Nanobody design against a DUF4387 domain-containing protein from Jannaschia

Target sequence: MSELGQIVERIRSKNAGPFWITIDIFCNADGYERVVVIPTEVFAERLRASGLKRFDLPELNVVKISLPRPQIQGSARDRDMHGAALANVLTGMPVL

Starting nanobody, with residues numbered sequentially along the chain: QVQLQESGGGLVQPGGSLRLSCAASGSSRSIGYAGWYRQAPGKQREPVAISLPEGRTLYAEPVKGRFTISRDNAQNKVYLQMNSLKPEDTAVYYCWLKLPGSTRSSWGQGTQVTVSS

Predicted starting complex, target first:
């Protein structure tokens, strides 16, 4: 069983305005076929998130996941670390 | 819209075999990506076996050598042969399809597989 981070080129999280976090999963062609078969519900369960939006960008070999920013008490650094933690949770996700 | 109908689940003793079938209807296109997922009570849904459009197959480690996914593109059917079944294989099994060029996938309603003495 491979982990997502082992089969993709990069996982990047960023703020998408004040209300959304976007996670980009950058793949090569083989990795994309293994990631695109992961259902949105499986991503949502792994991230413990609701309201996920998903975009498959086959021309770029990218799967993009957007989720509402959780309400975070604390500094802007705490929000940035939360986004990084979500990307790390996906990195360890088991993948066939 | 693609509709999926699973069959073949049931109660079986450890060491037994079952063959799951999934019939896809409502599309004139080939299946594309096809697979089986399972969910045991209190656990997250997990992949079991995936068939890629080019014929390559992927299996979860606990089922390698025991389960075989296959497909019949002419009849739009997907199968999961499950041999040497163990109590740990007890779950609801879901058929899953993703058509070529589609960003959405389709799920069956699931079929119960119970492996018990």
């Amino acid at each position: 069983m491979s982990e997502l981070g082992q089969i993709v080129e990069r996982i990047r999280s960023k703020n998408a305005g004040p209300f959304w976090i976007t996670i980009d999963i950058f793949c090569n062609a083989d990795g994309y076929e293994r990631v695109v078969v992961i259902p949105t519900e499986v991503f949502a369960e792994r991230l413990r998130a609701s309201g996920l939006k998903r975009f498959d960008l086959p021309e770029l070999n990218v799967v993009k996941i957007s989720l509402p920013r959780p309400q975070i008490q604390g500094s802007a650094r705490d929000r940035d670390m939360h986004g990084a933690a979500l990307a790390n949770v996906l990195t360890g996700m088991p993948v066939l | 819209q693609v509709q999926l109908q699973e069959s073949g689940g049931g109660l079986v003793q450890p060491g037994g075999s079952l063959r799951l079938s999934c019939a896809a209807s409502g599309s004139s296109r080939s299946i594309g990506y096809a697979g089986w997922y399972r969910q045991a009570p209190g656990k997250q849904r997990e992949p079991v076996a995936i068939s890629l459009p080019e014929g390559r197959t992927l299996y979860a480690e606990p089922v390698k050598g025991r389960f075989t996914i296959s497909r019949d593109n002419a009849q739009n059917k997907v199968y999961l042969q499950m041999n040497s079944l163990k109590p740990e294989d007890t779950a609801v099994y879901y058929c899953w399809l993703k058509l070529p060029g589609s960003t959405r996938s389709s799920w069956g309603q699931g079929t119960q597989v119970t492996v018990s003495s």

Every structure and binding effect described here is a computational prediction, not a measurement.

1. What does p.Arg104Trp, in the binder's CDR3, do to the starting design? It is predicted to be very helpful and becomes the baseline. Arg104 has no stable contact, whereas Trp104 lies against the target's helical Thr40, Glu41 and Ala44 and its loop residue Leu52. The broad ring probably suits the nonpolar parts of this patch. Elsewhere, binder Pro47 and Ala60 reach target Pro94 and Met1, though hydrogen bonds to the backbone of target Val37 and Glu45 disappear.

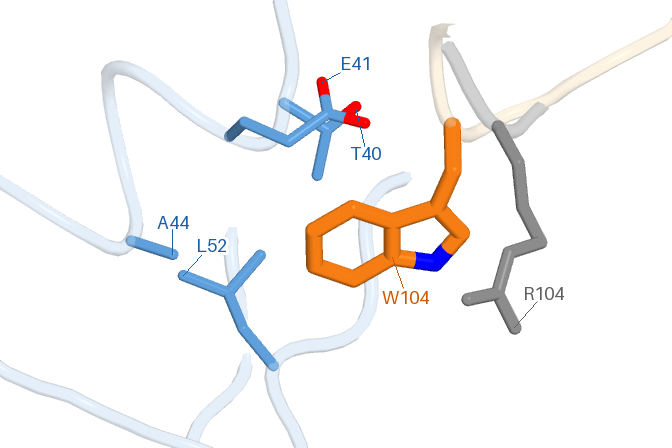
The p.Arg104Trp change beside target Thr40, Glu41, Ala44 and Leu52, with the old binder overlaid on the new pose, the old side chain gray, the new one orange and target residues blue. Each close-up shows one of several predicted models, with close polar atoms joined by dashes; the description keeps to bonds found in a majority of the models.

2. How does the binder fare with p.Tyr33Lys in CDR1 plus p.Ser105Asp in CDR3? The pair is expected to hurt badly and is dropped. In the baseline, Tyr33 rests on target Val37 and Ser105 hydrogen-bonds to target Glu41. The variant cannot be placed reliably, so its contacts are unknown. A charge beside valine and an acid beside glutamate are both plausible liabilities.

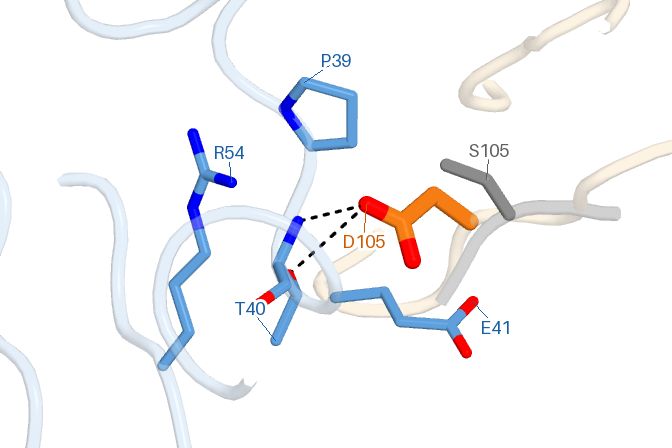
The p.Ser105Asp change with target Pro39, Thr40, Glu41 and Arg54.

3. What follows from combining p.Pro100Ala and p.Trp104Arg in CDR3? Together they are predicted to be harmful, and the baseline stays. Neither proline nor alanine at binder position 100 holds a contact, while Arg104 gives up the tryptophan's packing on target Thr40, Glu41, Ala44 and Leu52. Round 1 makes the lost ring the likely cause, but alanine's share is unknown.

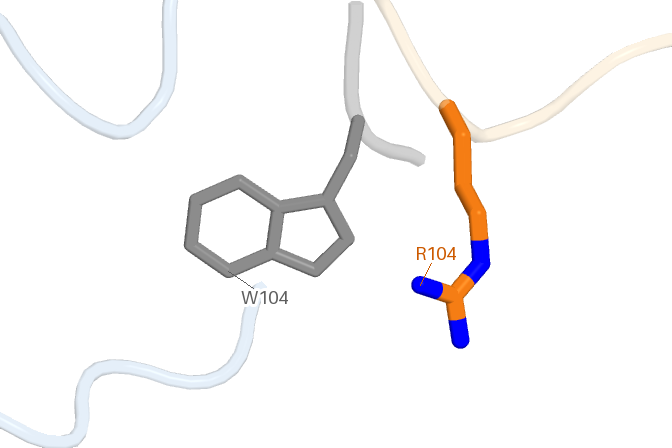
The p.Trp104Arg change, with the old binder overlaid on the new pose and no target residue near enough to draw.

4. What is the effect of p.Thr103Val in CDR3? It is expected to hurt and is not kept. Valine retains the backbone hydrogen bond to target Thr40 but loses threonine's packing against it, and the neighboring binder Trp104 slips off target Ala44. Since the two side chains have similar shapes, the hydroxyl may help seat this loop.

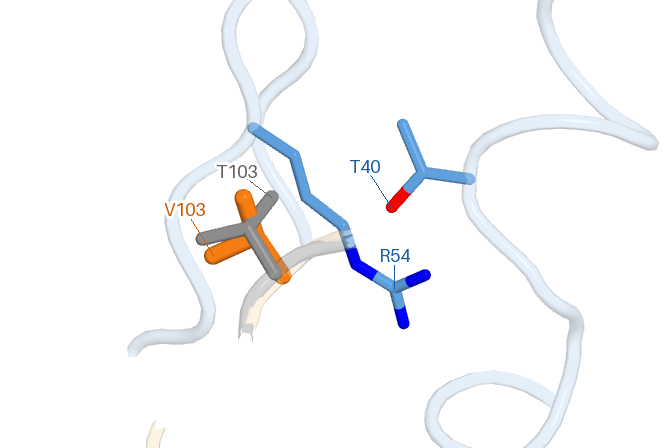
The p.Thr103Val change with target Thr40 and Arg54.

5. What happens with p.Ser105Asp alone? This CDR3 change is predicted to be harmful and is rejected. Ser105 hydrogen-bonds to target Glu41 through both backbone and side chain; aspartate loses those bonds and only grazes target Pro39 and Thr40. Repulsion from Glu41 is a reasonable explanation. The penalty is milder than in round 2, suggesting that binder Lys33 adds harm there.

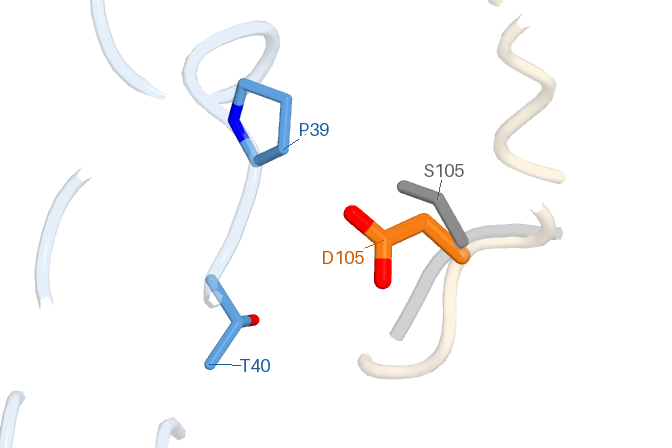
The p.Ser105Asp change near target Pro39 and Thr40, with the old binder overlaid on the new pose.

6. Where does pairing p.Pro100Tyr with p.Ser105Ala, both in CDR3, lead? The combination is expected to hurt, so the baseline stands. Tyr100, like proline, finds no lasting partner, and Ala105 has none of serine's bonds to target Glu41. Binder Thr103 also loses its backbone bond to target Thr40. CDR3 seems to sit differently, but this round cannot say which change is responsible.

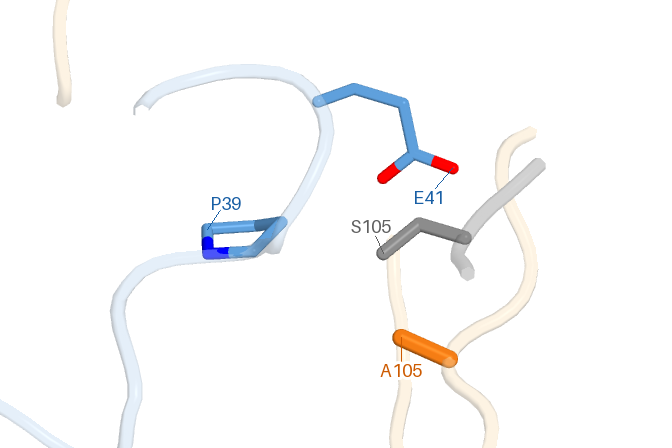
The p.Ser105Ala change with target Pro39 and Glu41.

7. And if p.Ser105Ala comes with p.Leu52Ile in CDR2? This pair is predicted to be helpful, and both changes enter the baseline. Binder Ile52 brushes target Val37, where leucine has no steady contact. Ala105 keeps the backbone hydrogen bond to target Glu41, and binder Gln44 gains packing on target Pro94. Serine's hydroxyl thus appears dispensable, although neither change can claim the gain alone.

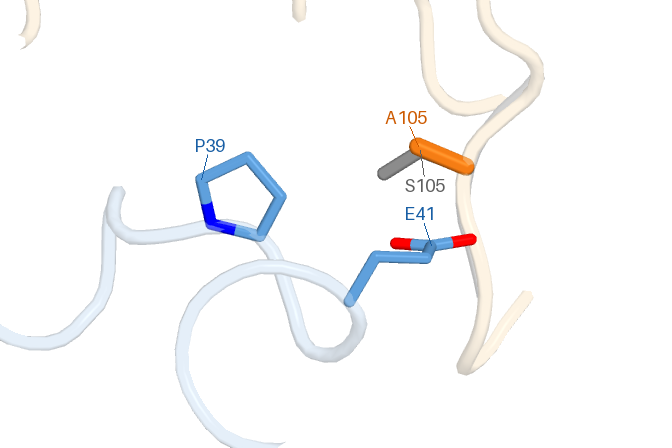
The p.Ser105Ala change beside target Pro39 and Glu41.

8. What does p.Pro100Tyr do by itself in CDR3? It is expected to hurt greatly and is discarded. Neither residue has a steady hold on the target, so direct contacts do not explain the result. However, binder Trp104 leaves target Ala44, and binder Gln44 leaves target Pro94. Proline's restricted backbone may shape the loop, which would also fit round 6.

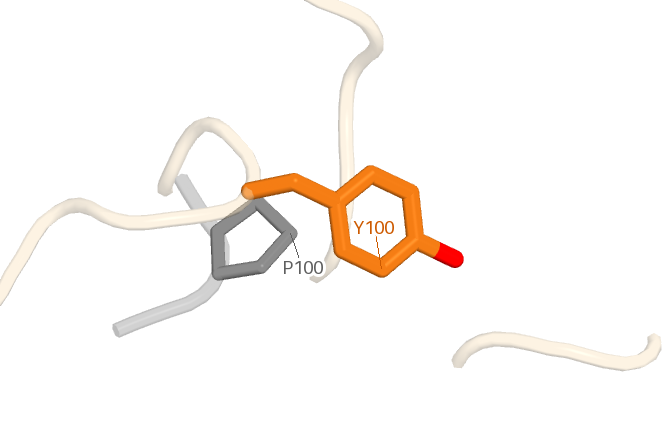
The p.Pro100Tyr change, with no target residue close enough to show.

9. How does p.Trp104Phe compare with the baseline? The CDR3 change is predicted to be harmful, and tryptophan stays. Phenylalanine still lies on target Thr40 and Glu41 but no longer reaches Ala44 or Leu52. Aromatic character alone seems insufficient, with tryptophan's larger ring system needed to span the patch.

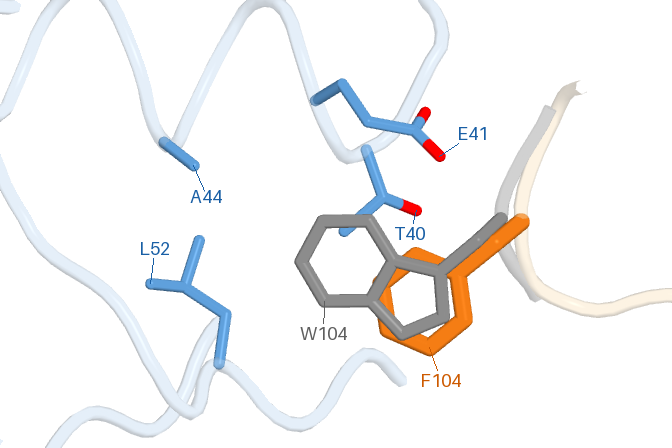
The p.Trp104Phe change with target Thr40, Glu41, Ala44 and Leu52.

10. What comes of p.Ile50Tyr in CDR2? It is expected to hurt and is left out. Both side chains pack against the target's loop residues Val37 and Leu96, but with tyrosine the binder's framework residues Gln44 and Glu46 lose target Pro94, and Gln44 also loses its hydrogen bond to target Arg46. The bulkier ring may shift the binder enough to loosen these contacts.

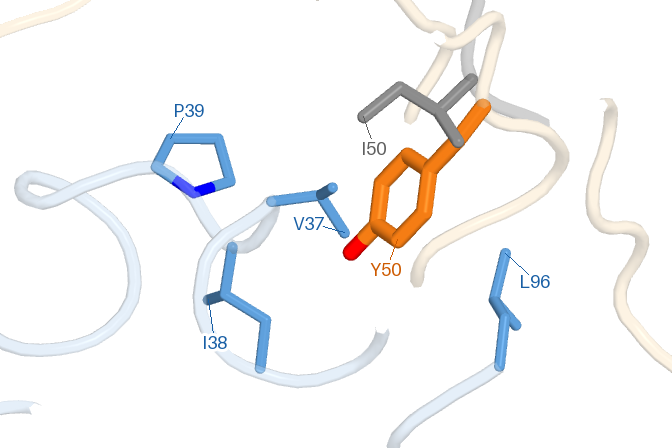
The p.Ile50Tyr change with target Val37, Ile38, Pro39 and Leu96.

11. What about p.Trp104His in CDR3? The change is predicted to be very harmful and is set aside. Histidine packs on target Thr40 and Glu41 and adds a hydrogen bond to Glu41, yet gives up Ala44 and Leu52. Framework contacts with target Pro94 and Val95 also drop away. A new polar bond apparently cannot repay the loss of broad nonpolar coverage.

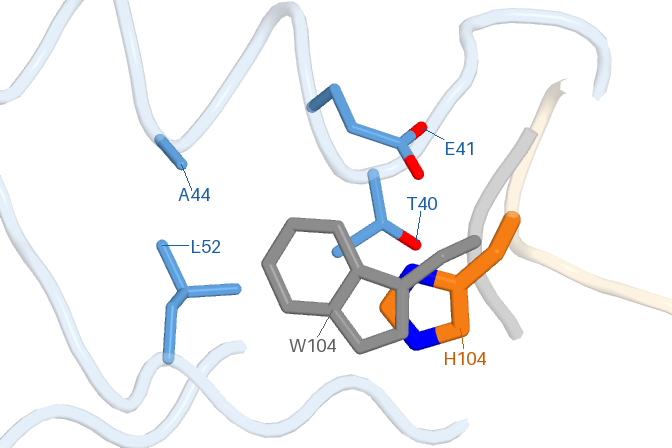
The p.Trp104His change with target Thr40, Glu41, Ala44 and Leu52.

12. How does the design respond to p.Thr103Pro in CDR3? It is expected to suffer badly, so threonine remains. The backbone hydrogen bond to target Thr40 survives, but binder Lys98 comes close to the similarly charged target Arg54, and framework packing on target Pro94 and Val95 is lost. Proline lacks the hydroxyl, as valine does, and may also force an awkward loop shape.

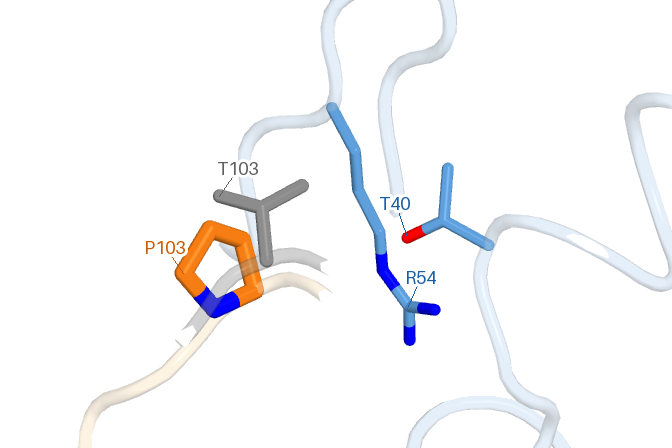
The p.Thr103Pro change with target Thr40 and Arg54.

13. What is the outcome of p.Tyr33Leu in CDR1? It is predicted to be helpful and joins the baseline. Leucine packs on target Val37 just as tyrosine does, while binder Pro47 gains target Met1. A smaller aliphatic side chain may fit the valine more comfortably, though the contacts offer only a partial explanation.

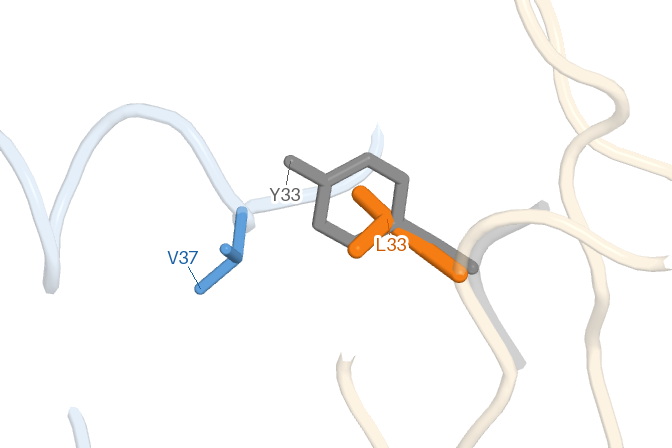
The p.Tyr33Leu change with target Val37.

14. What do p.Arg56Leu and p.Tyr59Phe do together in CDR2? They are expected to hurt severely, and neither is kept. In the baseline, Arg56 forms a salt bridge with the target's helical Glu33, while Tyr59 only skims target Leu96. No trustworthy pose emerges for the variant. Leucine cannot form that bridge, making it the likelier culprit, but the pair leaves this unproven.

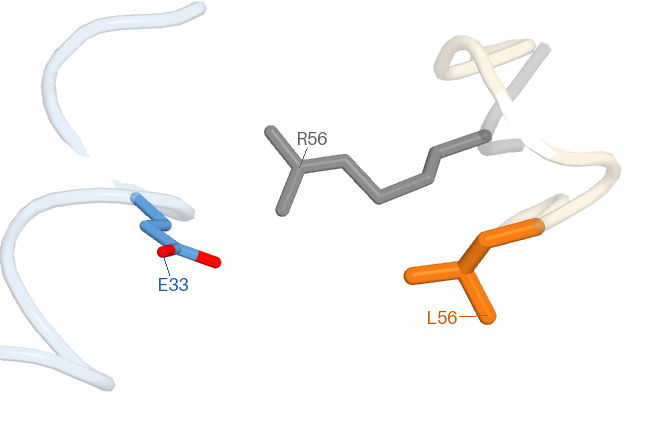
The p.Arg56Leu change with target Glu33.

15. How does p.Trp104Arg play out alone on the present baseline? It is predicted to be harmful and is not adopted. This time the CDR3 arginine packs on target Glu41 and forms a salt bridge with it, but the contacts with Thr40, Ala44 and Leu52 are gone. Binder Trp107 also loses its hydrogen bond to Glu41. Matching the charge appears less valuable than covering the patch.

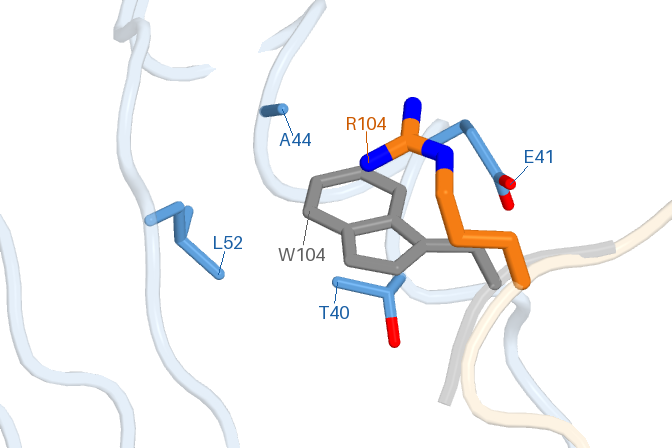
The p.Trp104Arg change with target Thr40, Glu41, Ala44 and Leu52.

16. What results from p.Leu33Val in CDR1 with p.Thr103Ser in CDR3? The two are expected to hurt, leaving the baseline unchanged. Val33 still touches target Val37. Ser103 adds hydrogen bonding to target Thr40 but packs on target Arg54 instead of Thr40. Meanwhile, binder Tyr37 loses target Pro39 and binder Trp104 loses target Ala44. Lost packing may outweigh the added bonds, though the blame cannot be divided between the changes.

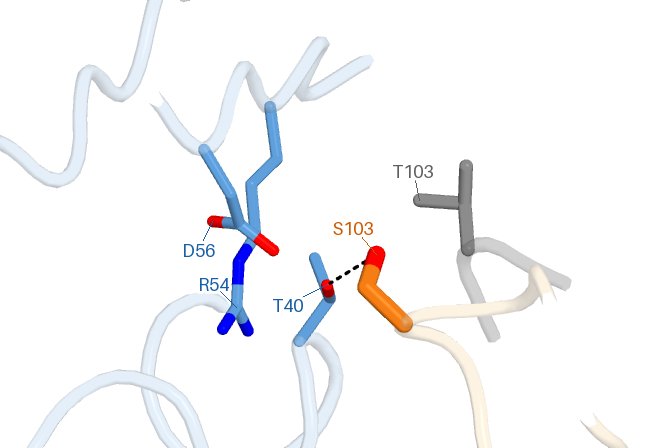
The p.Thr103Ser change with target Thr40, Arg54 and Asp56.

17. What does p.Ala105Val bring to CDR3? It is predicted to be very harmful, and alanine stays. Valine keeps the backbone bond to target Glu41 and adds packing on target Pro39. Around it, however, binder Thr103 stops packing on target Thr40, Trp104 loses target Leu52, and Trp107 loses its bond to Glu41. The branched side chain probably crowds its neighbors out of position.

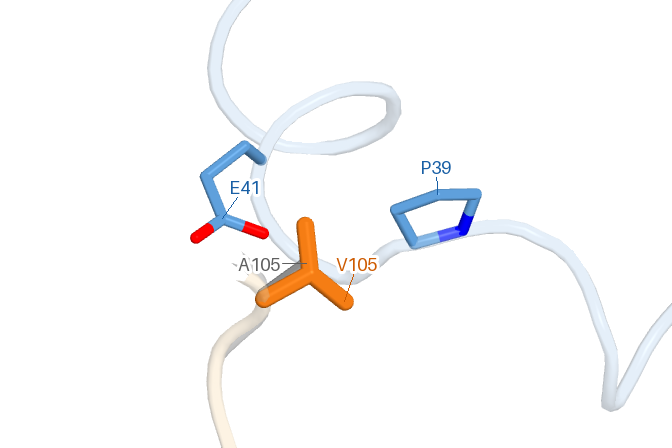
The p.Ala105Val change with target Pro39 and Glu41.

18. What difference does p.Tyr59Leu make in CDR2? It is predicted to be harmless but brings no gain, so it is not carried forward. Tyrosine and leucine both make only glancing contact with target Leu96. This tolerance strengthens the suspicion that losing binder Arg56 drives the outcome of round 14.

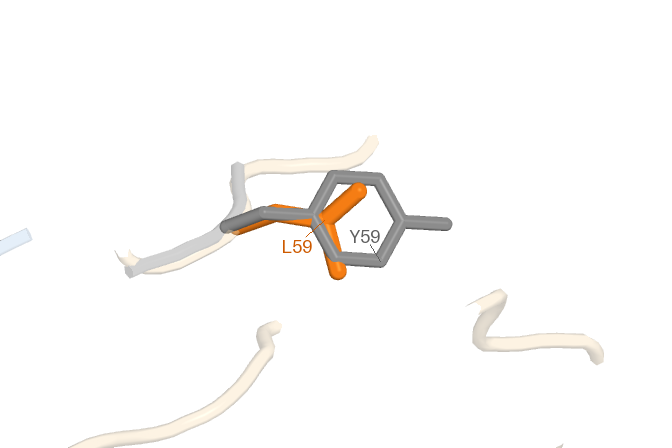
The p.Tyr59Leu change, with no target residue within drawing range.

19. How do p.Ile50Met and p.Leu58Phe work together in CDR2? They are expected to hurt considerably and are dropped. Met50 keeps target Val37 but loses Leu96, and Phe58 only grazes Leu96, where leucine packs against it. Binder Ile52 also comes away from target Val37. The original side chains seem better shaped for this nonpolar cluster, though neither change is tested separately.

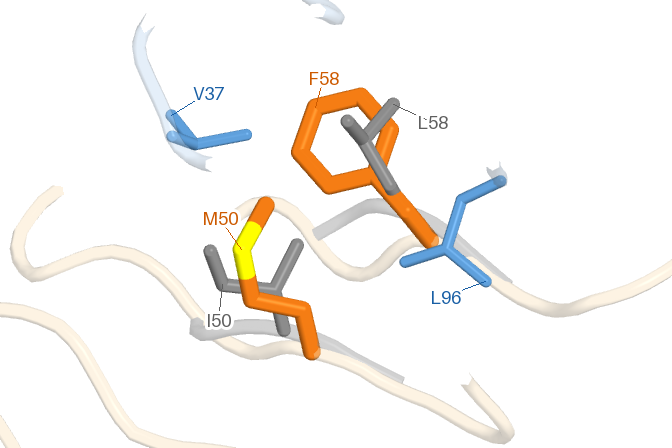
The p.Ile50Met and p.Leu58Phe changes with target Val37 and Leu96.

The best design overall is the baseline from round 13, carrying p.Tyr33Leu, p.Leu52Ile, p.Arg104Trp and p.Ser105Ala. It is predicted to bind far better than the start, with a confidently modelled interface.

Final sequence: QVQLQESGGGLVQPGGSLRLSCAASGSSRSIGLAGWYRQAPGKQREPVAISIPEGRTLYAEPVKGRFTISRDNAQNKVYLQMNSLKPEDTAVYYCWLKLPGSTWASWGQGTQVTVSS

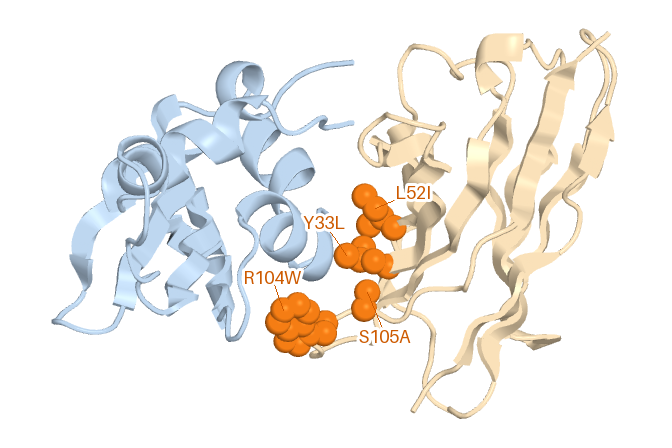
The whole final complex, with the target pale blue, the binder pale orange and side chains that differ from the start as orange spheres.

The predictions favor tryptophan at binder position 104, spanning target Thr40, Glu41, Ala44 and Leu52. Around it they favor threonine at 103, a small uncharged residue at 105 whose backbone bonds to target Glu41, and proline at 100, despite its lack of direct contact.

They also favor aliphatic side chains against target Val37 and Leu96: binder Leu33, Ile50, Ile52 and Leu58. Binder Arg56 supplies a positive partner for target Glu33. The framework shares the interface, with Tyr37 and Trp107 on target Pro39 and Val42, Pro47 on target Met1 and Pro94 through Leu96, and Arg45 paired with target Glu45.

The predictions argue against smaller rings or arginine at binder position 104, aspartate or valine at 105, valine or proline at 103, and tyrosine at 50 or 100. On this target, an added contact tends not to pay when it comes at the cost of the surrounding packing.